The target was a DUF4351 domain-containing protein from Poribacteria bacterium.

Target sequence: MAKSMADVLREEGIKRGREEGKAQAKRENIIKLLQIRFENVPETVTQKVKRIRSLSRLNSLFEKAASIDSLDDFDE

Starting nanobody, numbered sequentially along the chain: QVQLQESGGGLVQAGGSLRLSCAVSGITSPPYAMYWYRQAPGKQRELVAIISKNLIEVYADSAKGRFTISRDNTKNTVYLQMDNLKPEDTAVYYCNAELNRRRYWGQGTQVTVSS

Predicted structure:
């Protein structure tokens, strides 16, 4: 059975929403991790993280947030 | 001297549970943050969970929903409750304390999950 255009559009919307939810959760976790580790996280850093849309990039930044010795080393 | 001692590792069947402990000694105040890391053979060491002095918790994706980090500041001890263990959780687990802008590592405790 061939998919209707409506079915294709609905499936794409569900997938996009799931990916967006994962990305938002990761942005929040990165910011939270930085705030736990560093006393004063500049707003410029948190805003740059909030603008990142790639889940792959966000996963890399999460590992960096956990491992860097100084906030200056956070390459957002 | 700041020293970290992990305990509670061992061999467990898949689906089982373990509770890791890490006692911190040689300090005058609770560490700013306490961490659990793990390293499987041939892989990079990865964060499992972090807990702040104020008990704020962050988990890696692999730990969410199965592992719980906690700490007792009066004993300067951090814990990792690991439930529903999988063979993929097999690794050496390391405790780490962040204190005075320095990070101190324990020796590690082996966790082995058999299928």
């Amino acid at each position: 059975m061939a998919k209707s255009m409506a079915d294709v559009l609905r499936e794409e919307g569900i997938k996009r929403g799931r990916e967006e939810g994962k990305a938002q959760a990761k942005r929040e976790n990165i910011i939270k991790l930085l705030q736990i580790r560093f006393e004063n996280v500049p707003e410029t850093v948190t805003q740059k993280v909030k603008r990142i849309r790639s889940l792959s990039r966000l996963n890399s930044l999460f590992e960096k947030a956990a491992s860097i010795d100084s906030l200056d080393d956070f390459d957002e | 001297q700041v020293q970290l001692q992990e305990s509670g590792g061992g061999l467990v069947q898949a689906g089982g549970s373990l509770r890791l402990s890490c006692a911190v000694s040689g300090i005058t105040s609770p560490p700013y943050a306490m961490y659990w890391y793990r390293q499987a053979p041939g892989k990079q060491r990865e964060l499992v969970a972090i807990i702040s002095k104020n008990l704020i918790e962050v988990y890696a994706d692999s730990a969410k929903g199965r592992f719980t980090i906690s700490r007792d500041n009066t004993k300067n001890t951090v814990y990792l409750q690991m439930d529903n263990l999988k063979p993929e959780d097999t690794a050496v687990y390391y405790c780490n304390a962040e204190l005075n802008r320095r990070r101190y590592w324990g020796q590690g405790t082996q966790v082995t999950v058999s299928s």

Every structure and binding outcome here was computed, not measured.

The first candidate was p.Tyr32Phe/p.Arg103Ala. In the binder's CDR1, Tyr32 lay against target Ile36 and Arg37, while Arg103 in CDR3 hydrogen-bonded to the backbone of target Ala66, near the like charge of Arg37. The pair was predicted to leave the binder holding the target less tightly. Phe32 kept both contacts and added target Glu39, but Ala103 touched nothing steadily. Neither change could be blamed alone.

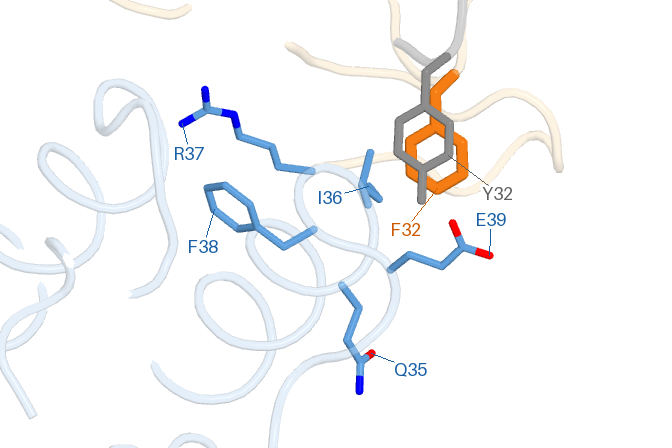
The change p.Tyr32Phe beside target Ile36, Arg37 and Glu39, with the old side chain gray, the new one orange and target residues blue. Throughout, dashed lines are the polar contacts of just the one model drawn; the description keeps to bonds found in a majority of the models.

The change p.Val58Phe replaced a CDR2 valine resting on target Lys32 and Phe62. Following it, the target was expected to be bound worse than by the parent sequence, still the starting design. No reliable pose emerged, though the ring may have been too bulky.

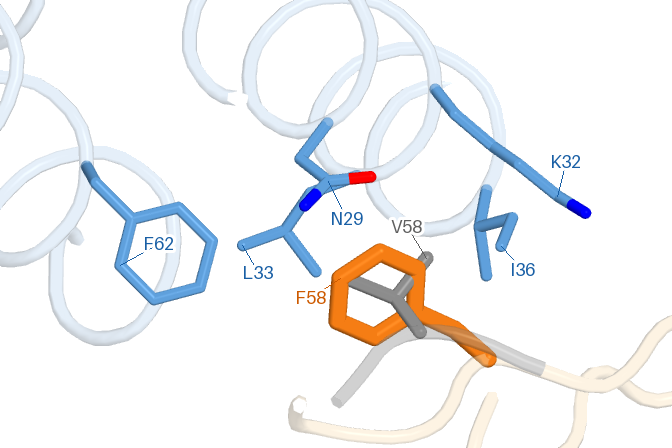
The change p.Val58Phe near target Lys32, Leu33 and Phe62.

With p.Val58Met, a flexible chain replaced the same valine beside target Lys32 and Phe62. This disfavored predicted binding. Methionine also reached target Asn29, Leu33 and Ile36, but binder Ile50 lost contact with Ile36, suggesting that the longer chain crowded its neighbor.

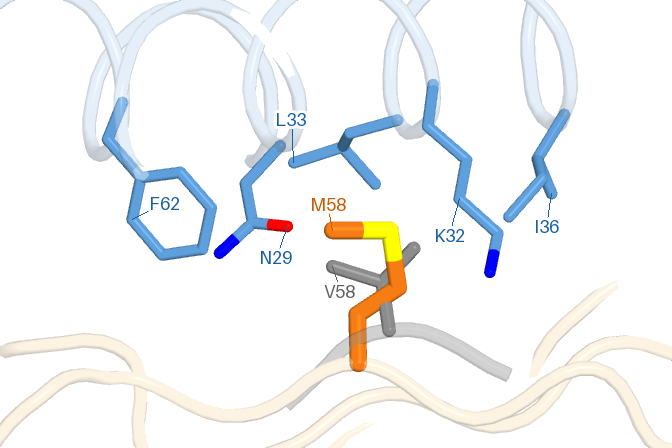
The change p.Val58Met among target Asn29, Lys32, Leu33, Ile36 and Phe62.

The candidate p.Tyr32Val/p.Glu98Asp altered the tyrosine on target Ile36 and Arg37 and a CDR3 glutamate salt-bridged to Arg37. It left modelled binding about as tight, and the parent sequence stayed. Neither shorter residue made steady contact, and binder Arg103 lost its hydrogen bond to target Ala66, so these interactions appeared dispensable here.

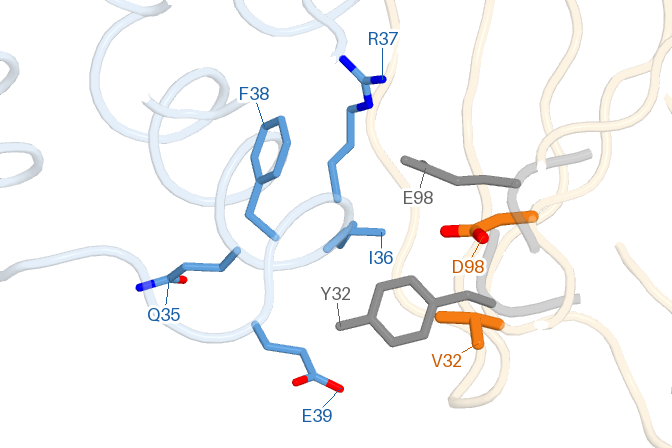
The changes p.Tyr32Val/p.Glu98Asp near target Ile36 and Arg37.

In CDR2, p.Ile50Tyr replaced an isoleucine nestled against Leu33 and Ile36 on a target helix. Afterward, the target was predicted to be bound far worse than by the parent sequence. The complex could not be placed with confidence. Plausibly, a large ring with a polar tip did not fit this aliphatic patch.

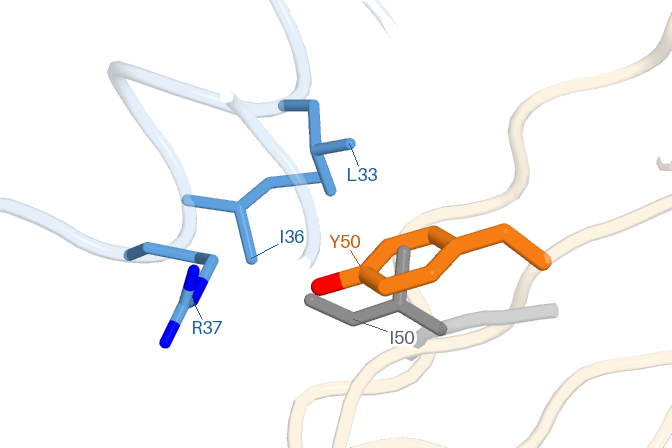
The change p.Ile50Tyr beside target Leu33, Ile36 and Arg37.

The change p.Val58Gln put an amide where valine met target Lys32 and Phe62. It strongly disfavored computed binding, and no dependable pose was found. Since similarly sized methionine had cost less, burying a polar group probably added to the penalty of extra length.

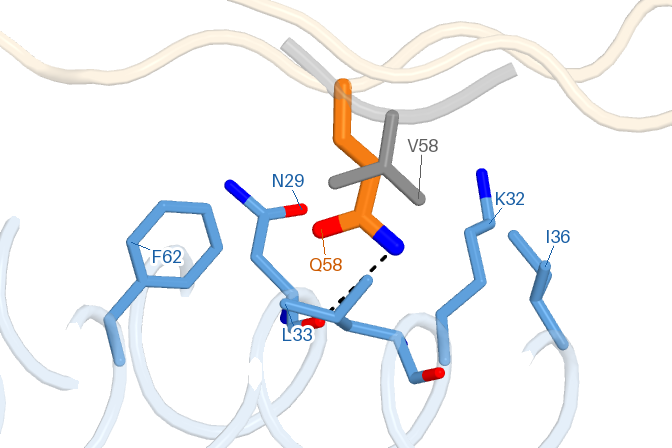
The change p.Val58Gln near target Lys32, Leu33 and Phe62.

The candidate p.Tyr32His/p.Arg103Glu replaced the tyrosine on target Ile36 and Arg37 and reversed the charge of the arginine bonded to target Ala66. It left the binder with a weaker predicted hold. His32 hydrogen-bonded to the Ile36 backbone and Glu103 formed a salt bridge with Arg37, but binder Glu98 lost its own. The charge reversal thus seemed only to trade one bridge for another.

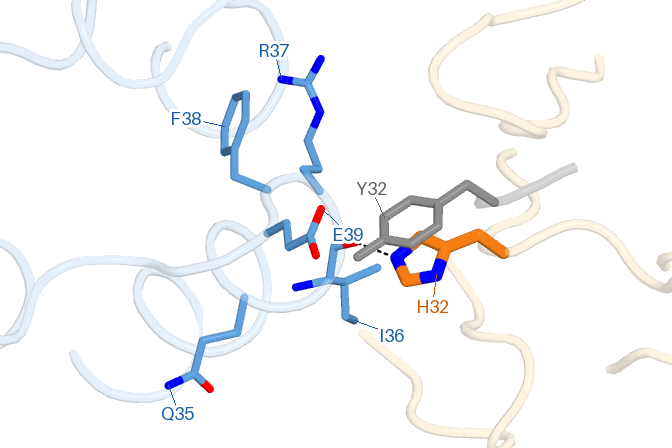
The change p.Tyr32His alongside target Gln35 through Glu39.

In p.Ile56Val/p.Glu57Asp, adjacent CDR2 residues each lost a carbon. Ile56 had leaned on target Lys32 and Ile36, whereas Glu57 only grazed Lys32. Following these changes, the target was expected to be bound better, and the candidate became the parent sequence. Val56 retained both contacts, and Asp57 made a backbone hydrogen bond with Lys32. Shorter side chains may have let the loop settle against the helix, though their contributions were not separated.

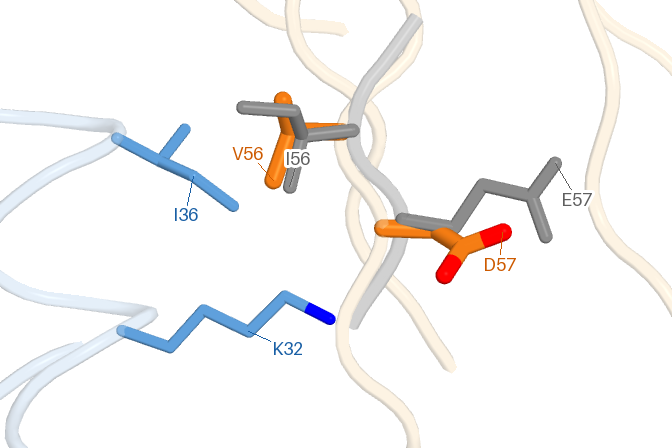
The changes p.Ile56Val/p.Glu57Asp beside target Lys32 and Ile36.

Next came p.Ser52Tyr/p.Arg103His. Ser52 in CDR2 brushed target Ile36, and Arg103 still bonded to target Ala66 near Arg37. Together the changes heavily disfavored predicted binding. Without a trustworthy pose, crowding by tyrosine and loss of the arginine were both possible causes.

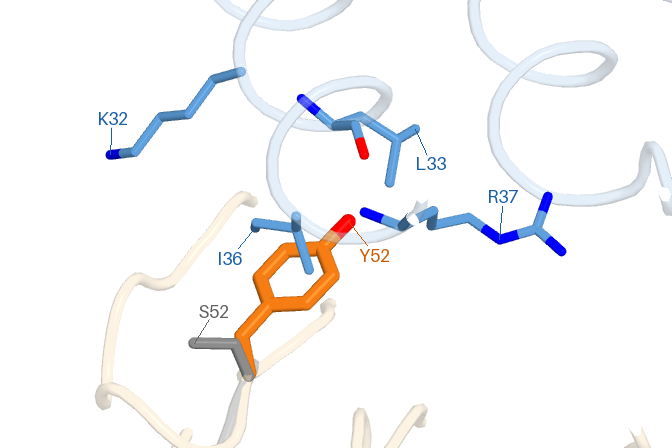
The change p.Ser52Tyr, laid onto the earlier design's pose, near target Leu33, Ile36 and Arg37.

The candidate p.Ser52Phe/p.Val56Phe placed rings where serine skimmed target Ile36 and valine met Lys32 and Ile36. It left modelled binding far weaker. Phe52 reached target Leu33, Ile36 and Arg37, while Phe56 kept only Ile36. Elsewhere in the binder, Tyr32 lost its packing against Arg37, Ile50 its contact with Ile36, and Asp57 its bond to Lys32. The added bulk probably displaced the surrounding residues.

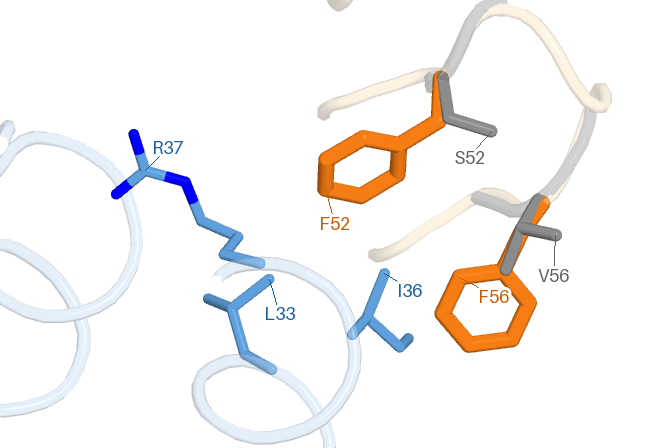
The changes p.Ser52Phe/p.Val56Phe, with the old binder laid onto the new pose, near target Leu33, Ile36 and Arg37.

The change p.Leu99Ile involved a CDR3 residue with no lasting target contact. With it, the target was predicted to be bound better than by the parent sequence, and it was carried forward. Ile99 made no steady contact either, but binder Tyr32 gained a hydrogen bond to the backbone of target Arg37. Any benefit was presumably indirect, perhaps through the β-branched side chain shaping the loop.

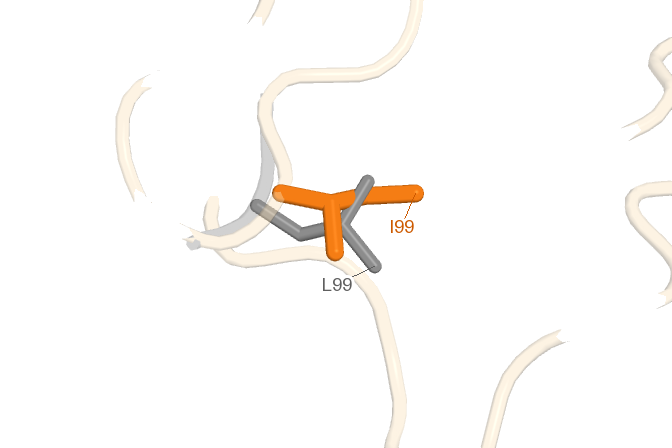
The change p.Leu99Ile, with no target residue close enough to draw.

In CDR1, p.Tyr35Ala removed a side chain hydrogen-bonded to target Arg37. This favored computed binding and joined the parent sequence. Ala35 had no stable contact, and binder Tyr32 lost a bond to the target Ile36 backbone. However, framework Tyr37 gained packing and a hydrogen bond to the backbone at target Ala66, and framework Leu47 reached target Leu33. Removing the ring likely let the framework sit closer.

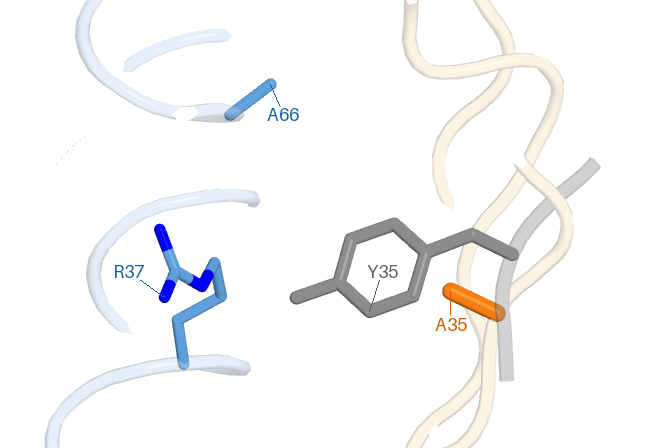
The change p.Tyr35Ala near target Arg37 and Ala66.

The reversion p.Val56Ile restored isoleucine where valine touched target Lys32 and Ile36. It left predicted binding about as tight, so valine stayed. The contacts were the same, suggesting that either branched aliphatic residue suited this position.

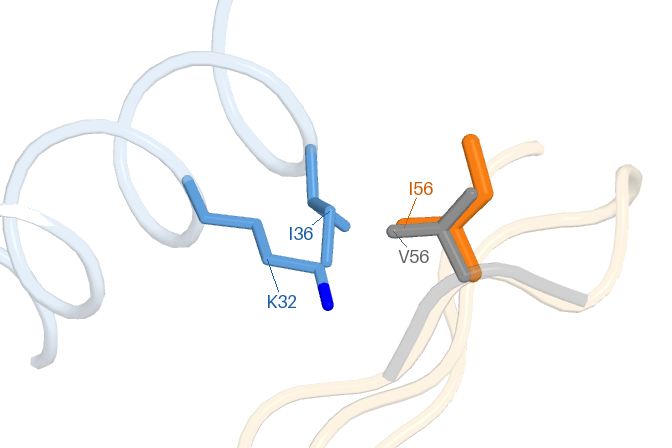
The change p.Val56Ile beside target Lys32 and Ile36.

The change p.Asp57Arg reversed the charge of the residue making a backbone hydrogen bond with target Lys32. Following it, the target was expected to be bound about as well as by the parent sequence, which was retained. Arg57 only brushed Lys32, so neither the bond nor the negative charge seemed essential in this background.

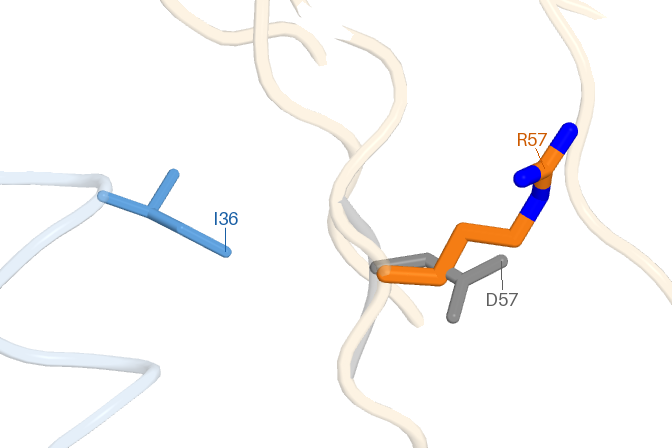
The change p.Asp57Arg near target Ile36.

The candidate p.Ala33Arg/p.Ile50Leu altered a CDR1 alanine grazing target Ile36 and the isoleucine now spanning target Leu33, Ile36 and Arg37. The pair strongly disfavored modelled binding. Arg33 lay against Ile36 and Arg37 and bonded to the latter's backbone, but Leu50 missed Leu33. Binder Tyr59 gained a backbone bond with target Asn29, and binder Ala60 met target Phe62, while binder Tyr32, Ser52 and Val56 lost packing against Arg37, Ile36 and Lys32, respectively. This suggested a shifted interface, which either change could have caused.

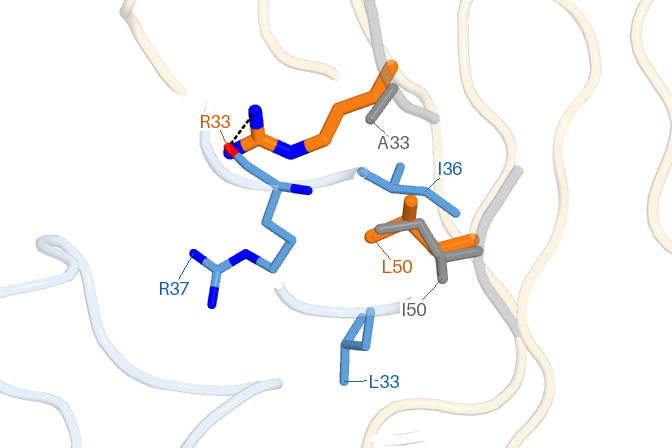
The changes p.Ala33Arg/p.Ile50Leu beside target Leu33, Ile36 and Arg37.

The change p.Tyr59Val shrank a CDR2 residue lightly touching target Asn29 and Phe62. It left the predicted hold about the same and was not kept. Val59 grazed only Asn29, binder Ala60 gained contact with Phe62, and binder Val58 lost target Leu33. The ring appeared to be peripheral.

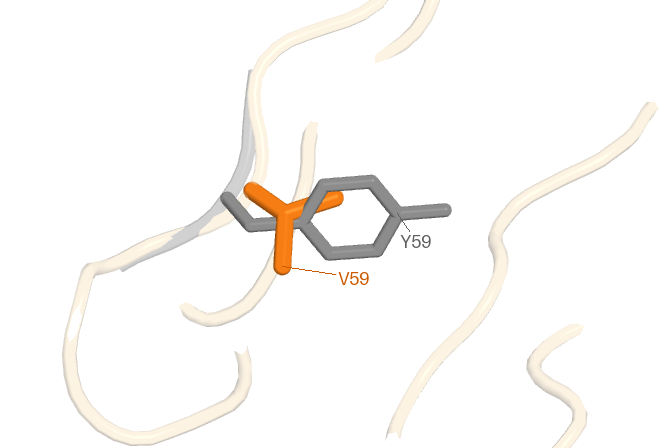
The change p.Tyr59Val, with no target residue within drawing distance.

The best design carried p.Tyr35Ala/p.Ile56Val/p.Glu57Asp/p.Leu99Ile. Its interface was confidently modelled, and it was predicted to bind far better than the starting nanobody.

Final sequence: QVQLQESGGGLVQAGGSLRLSCAVSGITSPPYAMAWYRQAPGKQRELVAIISKNLVDVYADSAKGRFTISRDNTKNTVYLQMDNLKPEDTAVYYCNAEINRRRYWGQGTQVTVSS

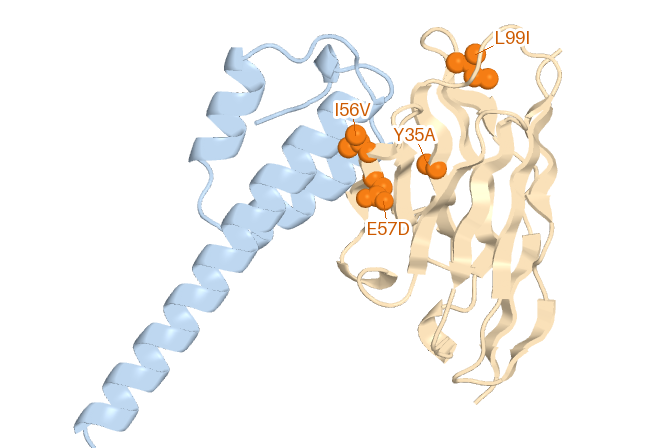
The whole final complex, with the target pale blue, the binder pale orange and side chains differing from the start as orange spheres.

Overall, the predictions favored compact aliphatic side chains against target Lys32, Leu33, Ile36 and Phe62: binder Ile50, Val58, and valine or isoleucine at 56. They also favored alanine over tyrosine at binder position 35, with framework Tyr37 and Leu47 seated against target Ala66, and isoleucine at 99, away from direct contact.

Around this core, binder Asp61 paired with target Lys26, and binder Tyr32 and Glu98 engaged target Arg37, although those two tolerated joint replacement. Positions 57 and 59 each tolerated a substitution too. Binder Arg103, which ended up bonded to target Ala66 and Asp69, seemed worth keeping, since every candidate lacking it fared worse, though it was never changed alone. The predictions argued against longer or polar residues at 58, tyrosine at 50 and, on the evidence of paired changes only, bulky residues at 33, 52 and 56. They favored a close fit over larger side chains that reached more of the target.